Biochemist: The target is a PIN domain-containing protein from Comamonadaceae, possibly just one domain of it. Its sequence is: MALIDLTLDTNVLLHCCNQIEIRHDSAVEFVTALLASLTNIAIDEGFDIDPAKNRSLIGSEYLSKLVPGTLPSSLISHLALTGRISIYKSSVNAQLAKKLNQLVTNKRDRTFVKVCSNSSGKVMVSHDFRDFSASKRKTLNNIFSIAILEADACTSQL

Our starting design, a 65-residue minibinder, is: MSEFEKEYEELLEELQEVLEEYKKRGINVEPYESFVAHLVKAKKYSKSFLEFLKFLIEELKEELK

Structure prediction before any mutation:
């Protein structure tokens, strides 16, 4: 069964634009597969492709990090305009929020985890190996039932 | 060759022409060329992919203005 949706960390999109990055080719292959698939991108409530209207936390991350007129920005805009965005809450209960605060210090990364945990697909694609080390990915899987995958590992599920 | 595949090839040609103009302006186009290479290699022709190519080409042309 094909993946319904996935939460896409910004660094995968940035790697599509950085030819020196060791994971550049796998990021581009993943984006190519995503476009050809039926899989949606999971984003939190308040998302709008118009920066002036956007209240989504993930949307704000994309708007702040992606250069307009580049491949990653065009991808997000296209998915939004063609109805390929799934909307989920960016909150979890207090017990889970406390555990997450102890595991992941970066507020942005915590937002991605919370949205992913609320999503149908429960898959995040991320090339962040400092804030999402192998041990943290295993712990987050145990606590939140999410899989945090590299782009090459996720491509086969599309 | 199907009409879908013909349109796809025409869009790839158009994209290459736009990217050549970007190169003349000194803009790094390697991400787009890598993207095109992966797309051709994968042969994942789809309506959604064709629509994305059209969208991308129009955005790139607007940035040249």
């Amino acid at each position: 069964m094909a993946l319904i949706d996935l939460t896409l960390d910004t660094n995968v999109l940035l790697h599509c634009c950085n030819q020196i990055e060791i994971r550049h080719d796998s990021a581009v292959e993943f984006v190519t597969a995503l476009l050809a698939s039926l899989t949606n991108i999971a984003i939190d409530e308040g998302f709008d492709i118009d920066p002036a209207k956007n209240r989504s936390l993930i949307g704000s991350e994309y708007l702040s990090k992606l250069v307009p007129g580049t491949l990653p920005s065009s991808l997000i805009s296209h998915l939004a305009l063609t109805g390929r965005i799934s909307i989920y809450k960016s909150s979890v209960n207090a017990q889970l929020a406390k555990k997450l605060n102890q595991l992941v210090t970066n507020k942005r990364d915590r937002t991605f985890v919370k949205v992913c945990s609320n999503s149908s697909g429960k898959v995040m694609v991320s090339h962040d190996f400092r804030d999402f080390s192998a041990s943290k990915r295993k712990t987050l899987n145990n606590i939140f039932s999410i899989a945090i995958l590299e782009a090459d590992a996720c491509t086969s599920q599309l | 060759m199907s009409e879908f595949e013909k349109e796809y090839e025409e869009l790839l040609e158009e994209l290459q022409e736009v990217l050549e103009e970007y190169k003349k302006r000194g803009i790094n186009v390697e991400p787009y060329e890598s993207f095109v290479a992966h797309l051709v290699k994968a042969k994942k022709y789809s309506k959604s992919f064709l629509e994305f190519l059209k969208f991308l080409i129009e955005e790139l042309k607007e940035e040249l203005k």

Where does it sit?

Structural biologist: On a mostly helical surface, with hydrophobic target residues such as V28, L35 and L71 bordered by polar H24, D25, E29 and S74. The binder presents its second and third helices. Every structure and outcome here is computed, with no experimental check.

Biochemist: Is predicted binding diminished in the L39R+F52Y+E63D design?

Structural biologist: Yes, diminished, with no reliable placement on the target. Binder F52 originally lies among target L35, L71, S74, L75 and H78, while binder L39 and E63 are peripheral. A hydroxyl may suit that greasy patch poorly, but the substitutions cannot be separated.

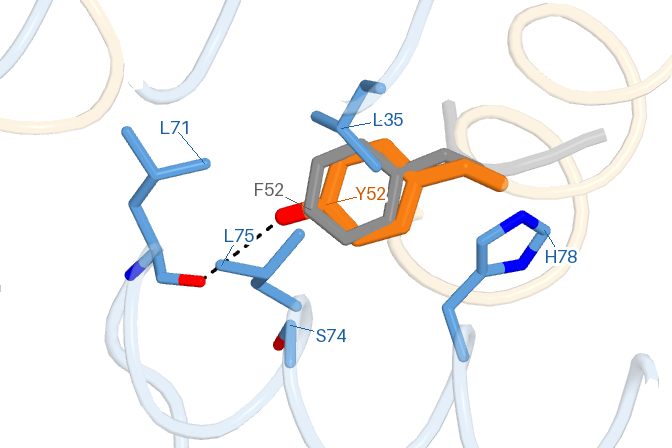
F52Y beside target L35, L71, S74, L75 and H78, with the old side chain gray, the new one orange and target residues blue. Throughout, dashed lines are the polar contacts of just the one model drawn; a bond that most other predictions lack is treated as absent in the text.

Biochemist: Up, down, or flat: predicted binding after Y32F+F52Q?

Structural biologist: Down, and the binding mode is uncertain. Binder Y32 hydrogen-bonds to the backbone of target G69 and L71, which phenylalanine's ring cannot do. Glutamine brings a polar amide among the target's leucines. Either could matter.

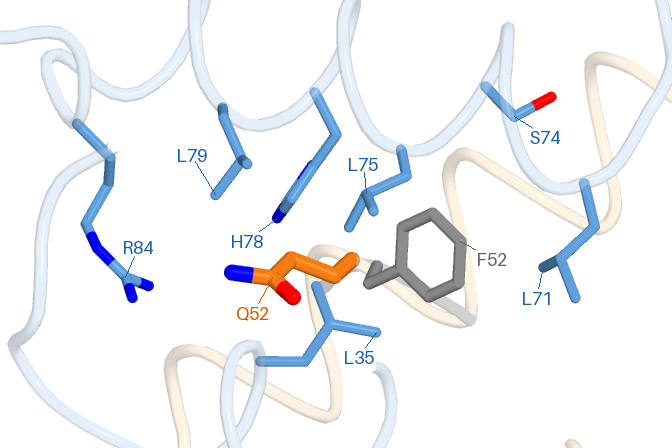
F52Q overlaid on the parent's pose, near target L35, L71, L75 and H78.

Biochemist: Does S34L+K44P+F52L favour or disfavour modelled binding?

Structural biologist: It disfavours binding, leaving no dependable pose. Leucine cannot keep binder S34's side-chain hydrogen bond to target H24. Proline also constrains the binder's loop, and F52 loses its ring, so the cause is unresolved.

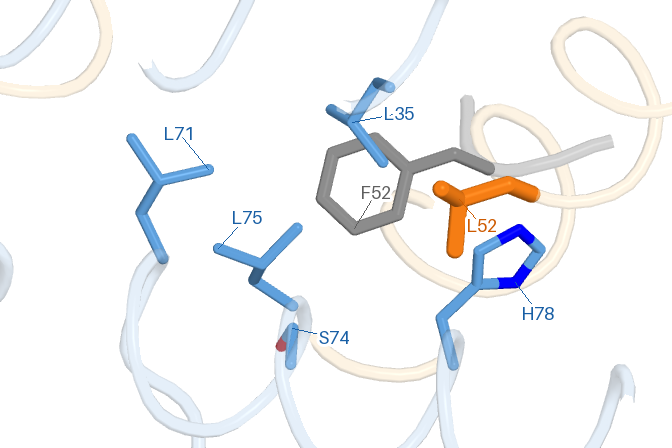
F52L overlaid on the parent's pose, near target L35, L71, L75 and H78.

Biochemist: Is binding expected to diminish with N28H+P31H+F52Q?

Structural biologist: Yes, and the complex is again poorly defined. Binder N28 has no lasting contact, whereas P31 rests against target C17, where histidine might be too bulky. F52Q recurs, still never alone.

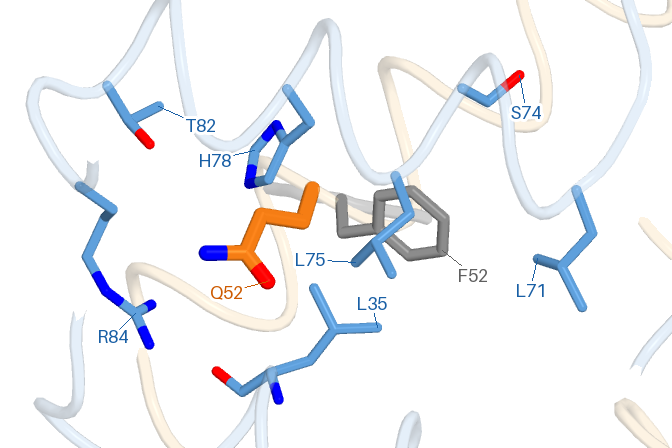
F52Q overlaid on the parent's pose, with target L35, L71, H78 and their neighbours.

Biochemist: Up, down, or flat for N28Q+K44L+S46M?

Structural biologist: Down in the prediction, with no trustworthy pose. All are binder loop positions: K44 grazes target A33 and A36, and S46 grazes target L35 and A36. Such faint contacts don't explain the result.

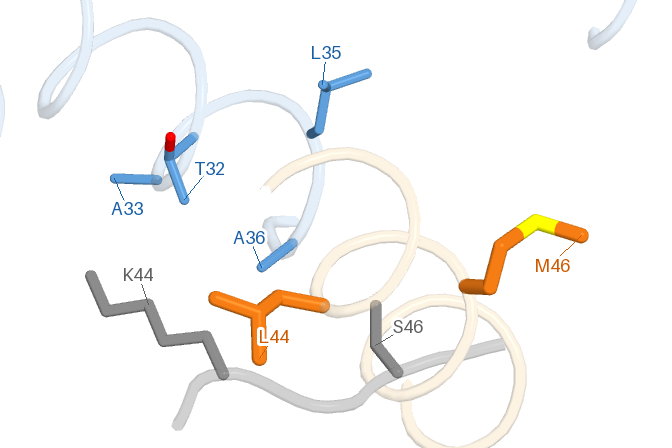
S46M and K44L overlaid on the parent's pose, near target T32, A33, L35 and A36.

Biochemist: Comment on whether P31G+L56I favours predicted binding.

Structural biologist: It does, and this becomes the parent sequence. Binder G31 only brushes target C16, C17 and L71, where proline pressed on C17; I56 remains marginal, near target S74. Binder Y32 trades its hydrogen bond to target G69 for one to S74. Removing proline may let the helix settle differently, though neither substitution is isolated.

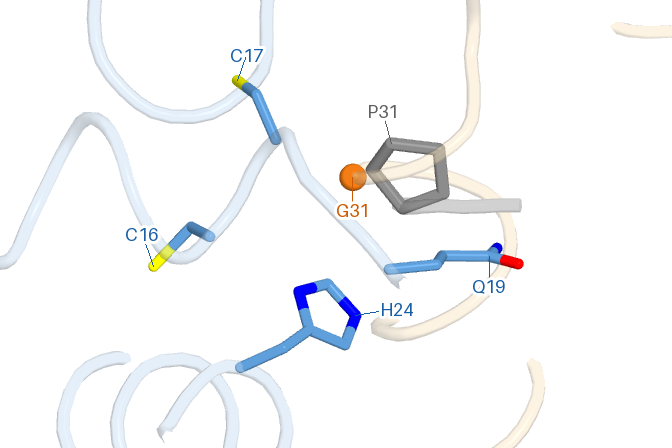
P31G near target C16, C17, Q19 and H24.

Biochemist: Is predicted binding diminished by L50N?

Structural biologist: No, it is about the same, and the parent sequence stays. Neither side chain at this third-helix position steadily reaches the target, which probably explains the tolerance.

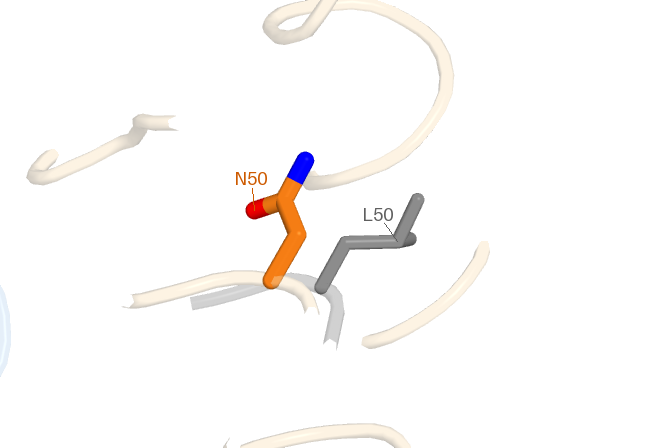
L50N, with no target residue close enough to draw.

Biochemist: Up, down, or flat after F52A?

Structural biologist: Flat, as computed, so the parent keeps F52. Alanine retains only target H78 from the ring's contacts, and binder F55 and E59 lose touch with target S74. The contacts don't explain that tolerance, but they caution us against blaming the earlier declines on losing the ring.

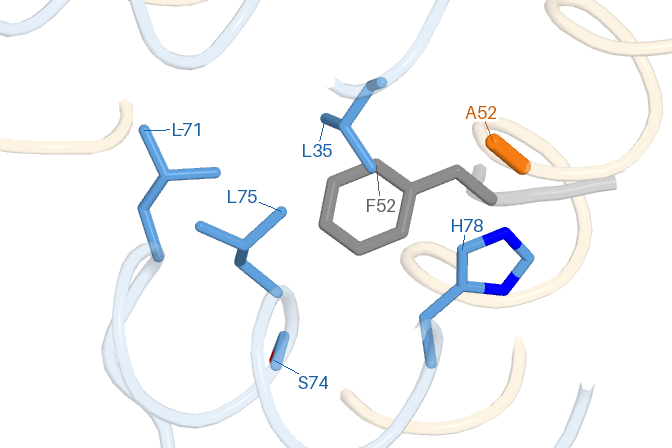
F52A beside target L35, L71, S74, L75 and H78.

Biochemist: Does L39A+K44L+Y45N favour or disfavour modelled binding?

Structural biologist: It strongly favours binding, giving a new parent sequence. Binder K44 had no steady partner, but L44 lies against target E29 and T32, plausibly covering their nonpolar atoms. Binder A39 skims target V28, and N45 stays clear. Binder F35 gains target C16, and Y32 bonds to the target's G69 and L71 backbone instead of S74. K44L also appeared in a design that fared worse, so the credit belongs to the combination.

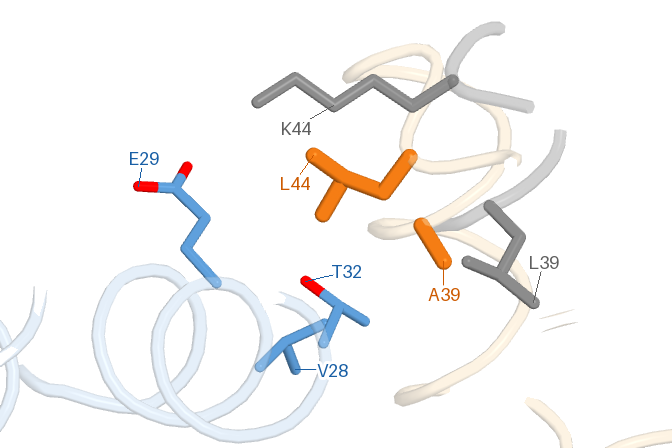
K44L and L39A near target V28, E29 and T32, with the old binder overlaid on the new pose.

Biochemist: Is predicted binding diminished in E30G+A37R+L60N?

Structural biologist: Yes, greatly. Binder R37 gains a salt bridge to target D25, while positions 30 and 60 remain marginal. However, binder Y32 exchanges its target backbone bonds for S74, and binder S34 loses target Q19. The new charge pair evidently cannot offset the other changes.

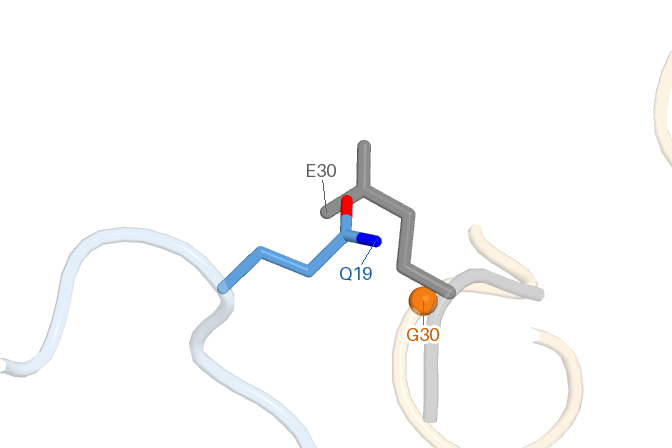
E30G near target Q19, with the old binder overlaid on the new pose.

Biochemist: Up, down, or flat with F35D+A42V+E51R?

Structural biologist: Far down, with no credible predicted pose. Binder F35 nestles among target C16, V28, V31, T32 and L71, whereas binder A42 and E51 are at the fringe. Burying aspartate's charge there is the likeliest cause, though that is an inference.

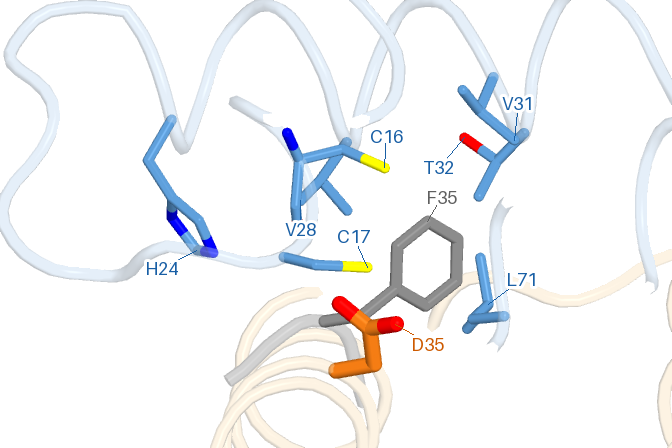
F35D overlaid on the parent's pose, near target C16, V28, V31, T32 and L71.

Biochemist: Comment on S48A and predicted binding.

Structural biologist: It favours binding and joins the parent sequence. Binder S48 touches target L35 and hydrogen-bonds to its backbone; alanine gives up that bond but contacts both L35 and A36. A small, helix-friendly nonpolar residue seems to suit this spot better.

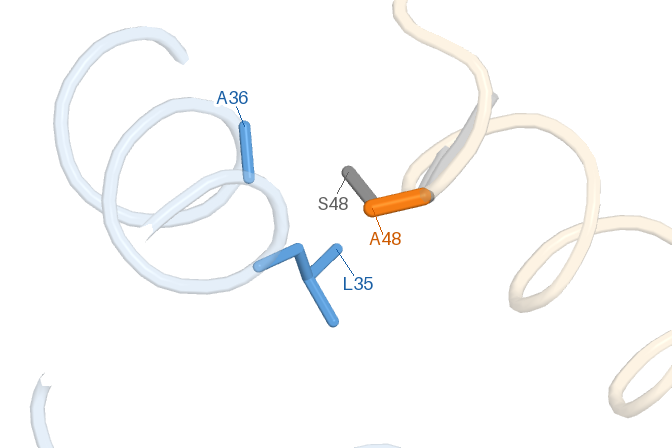
S48A beside target L35 and A36.

Biochemist: Is binding expected to diminish with S34Q+F49Y+F55A?

Structural biologist: Yes, sharply, and no pose is convincing. Binder S34 fits against target Q19 and bonds to H24, where glutamine may be too long. Binder F49, against target T32, acquires a hydroxyl. F55A removes a ring spanning target S74, S77, H78 and L81. Any could contribute.

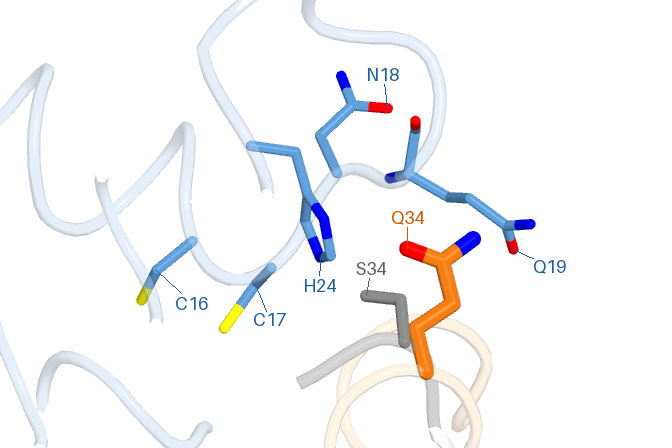
S34Q overlaid on the parent's pose, near target C17, Q19 and H24.

Biochemist: Up, down, or flat after E30G+E51A?

Structural biologist: Far down in the prediction. Binder E30 only grazes target C17, but G30 makes a backbone hydrogen bond with target L71. Binder Y32 again loses its backbone partners, and S34 loses target Q19, suggesting a shifted helix. Position 51 skims target H78 either way.

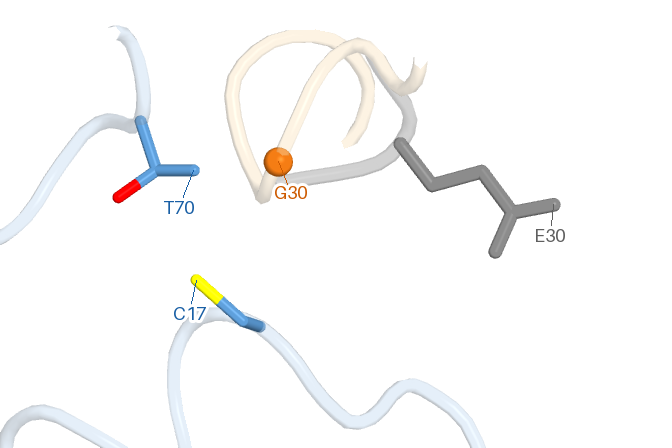
E30G near target C17 and T70, with the old binder overlaid on the new pose.

Biochemist: Does A42K+F49E favour or disfavour modelled binding?

Structural biologist: It strongly disfavours binding. Binder K42 scarcely reaches target E29, much like alanine, and forms no salt bridge. Binder position 49 leaves target T32 and places a carboxylate against L35 and A36, probably a poor match. Binder F35 also loses target C16, and Y32 its bond to target L71.

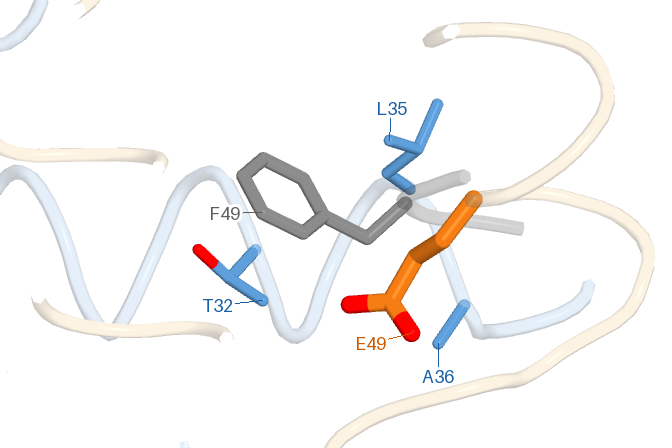
F49E near target T32, L35 and A36.

Biochemist: Is predicted binding diminished by E30G alone?

Structural biologist: Yes, though less than with E51A alongside. Binder G30 bonds to the backbone of target L71, while binder Y32 switches to target S74 and S34 loses target Q19. Glycine alone therefore produces this rearrangement, perhaps by loosening the helix or allowing a closer approach.

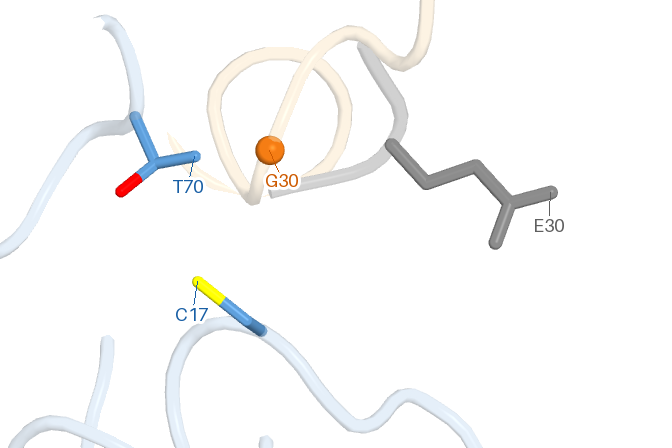
E30G alone near target C17 and T70, with the old binder overlaid on the new pose.

Biochemist: Up, down, or flat with E30G+H38V?

Structural biologist: Down, as computed, so the parent stays. Binder H38 contacts target D25, V28 and E29, hydrogen-bonding to E29. Valine keeps V28 and E29 and adds T32, but loses D25 and the bond. The glycine rearrangement recurs, and since E30G alone also declines, valine's own cost is unclear.

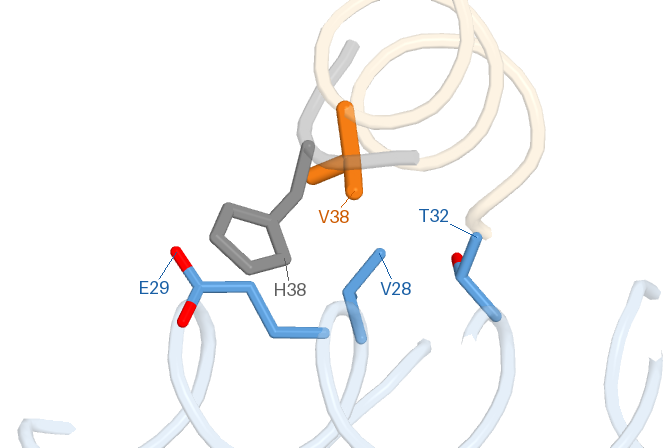
H38V near target V28, E29 and T32, with the old binder overlaid on the new pose.

Biochemist: Which design comes out best overall?

Structural biologist: The one carrying P31G+L39A+K44L+Y45N+S48A+L56I. It has a confidently modelled interface and is predicted to bind far better than the start. Its sequence is: MSEFEKEYEELLEELQEVLEEYKKRGINVEGYESFVAHAVKAKLNSKAFLEFLKFIIEELKEELK

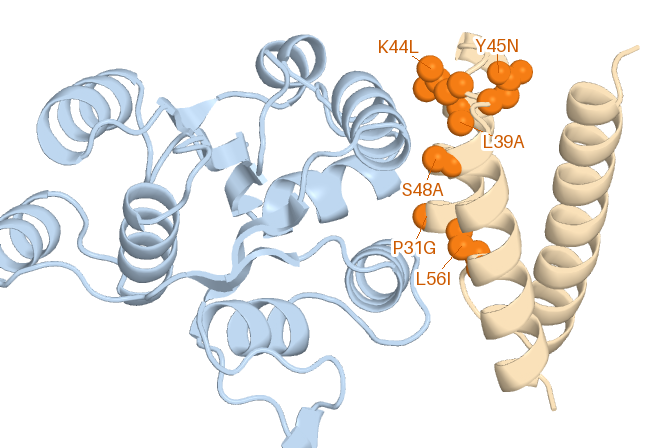
The final complex, with the target pale blue, the binder pale orange and side chains that differ from the start as orange spheres.

Biochemist: So what does this target want from a binder?

Structural biologist: The predictions favour a hydrophobic centre with polar anchors. Binder F35 covers the patch around target V28 and L71, F49 meets target T32, and F55 lies along target H78 and L81. Binder F52 and I56 also touch target L71, although alanine is tolerated at 52. Small, nonpolar A48 suits target L35 and A36, and L44 accompanies the largest gain.

Around these, the favoured design has binder Y32 bonding to the target's G69 and L71 backbone, small S34 to target H24, H38 to target E29, and E59 to target S74. The predictions argue against glycine at binder position 30 and, less directly, against charges at 35 or 49 and bulk at 34. An added salt bridge or hydrogen bond is not expected to help if existing anchors are displaced.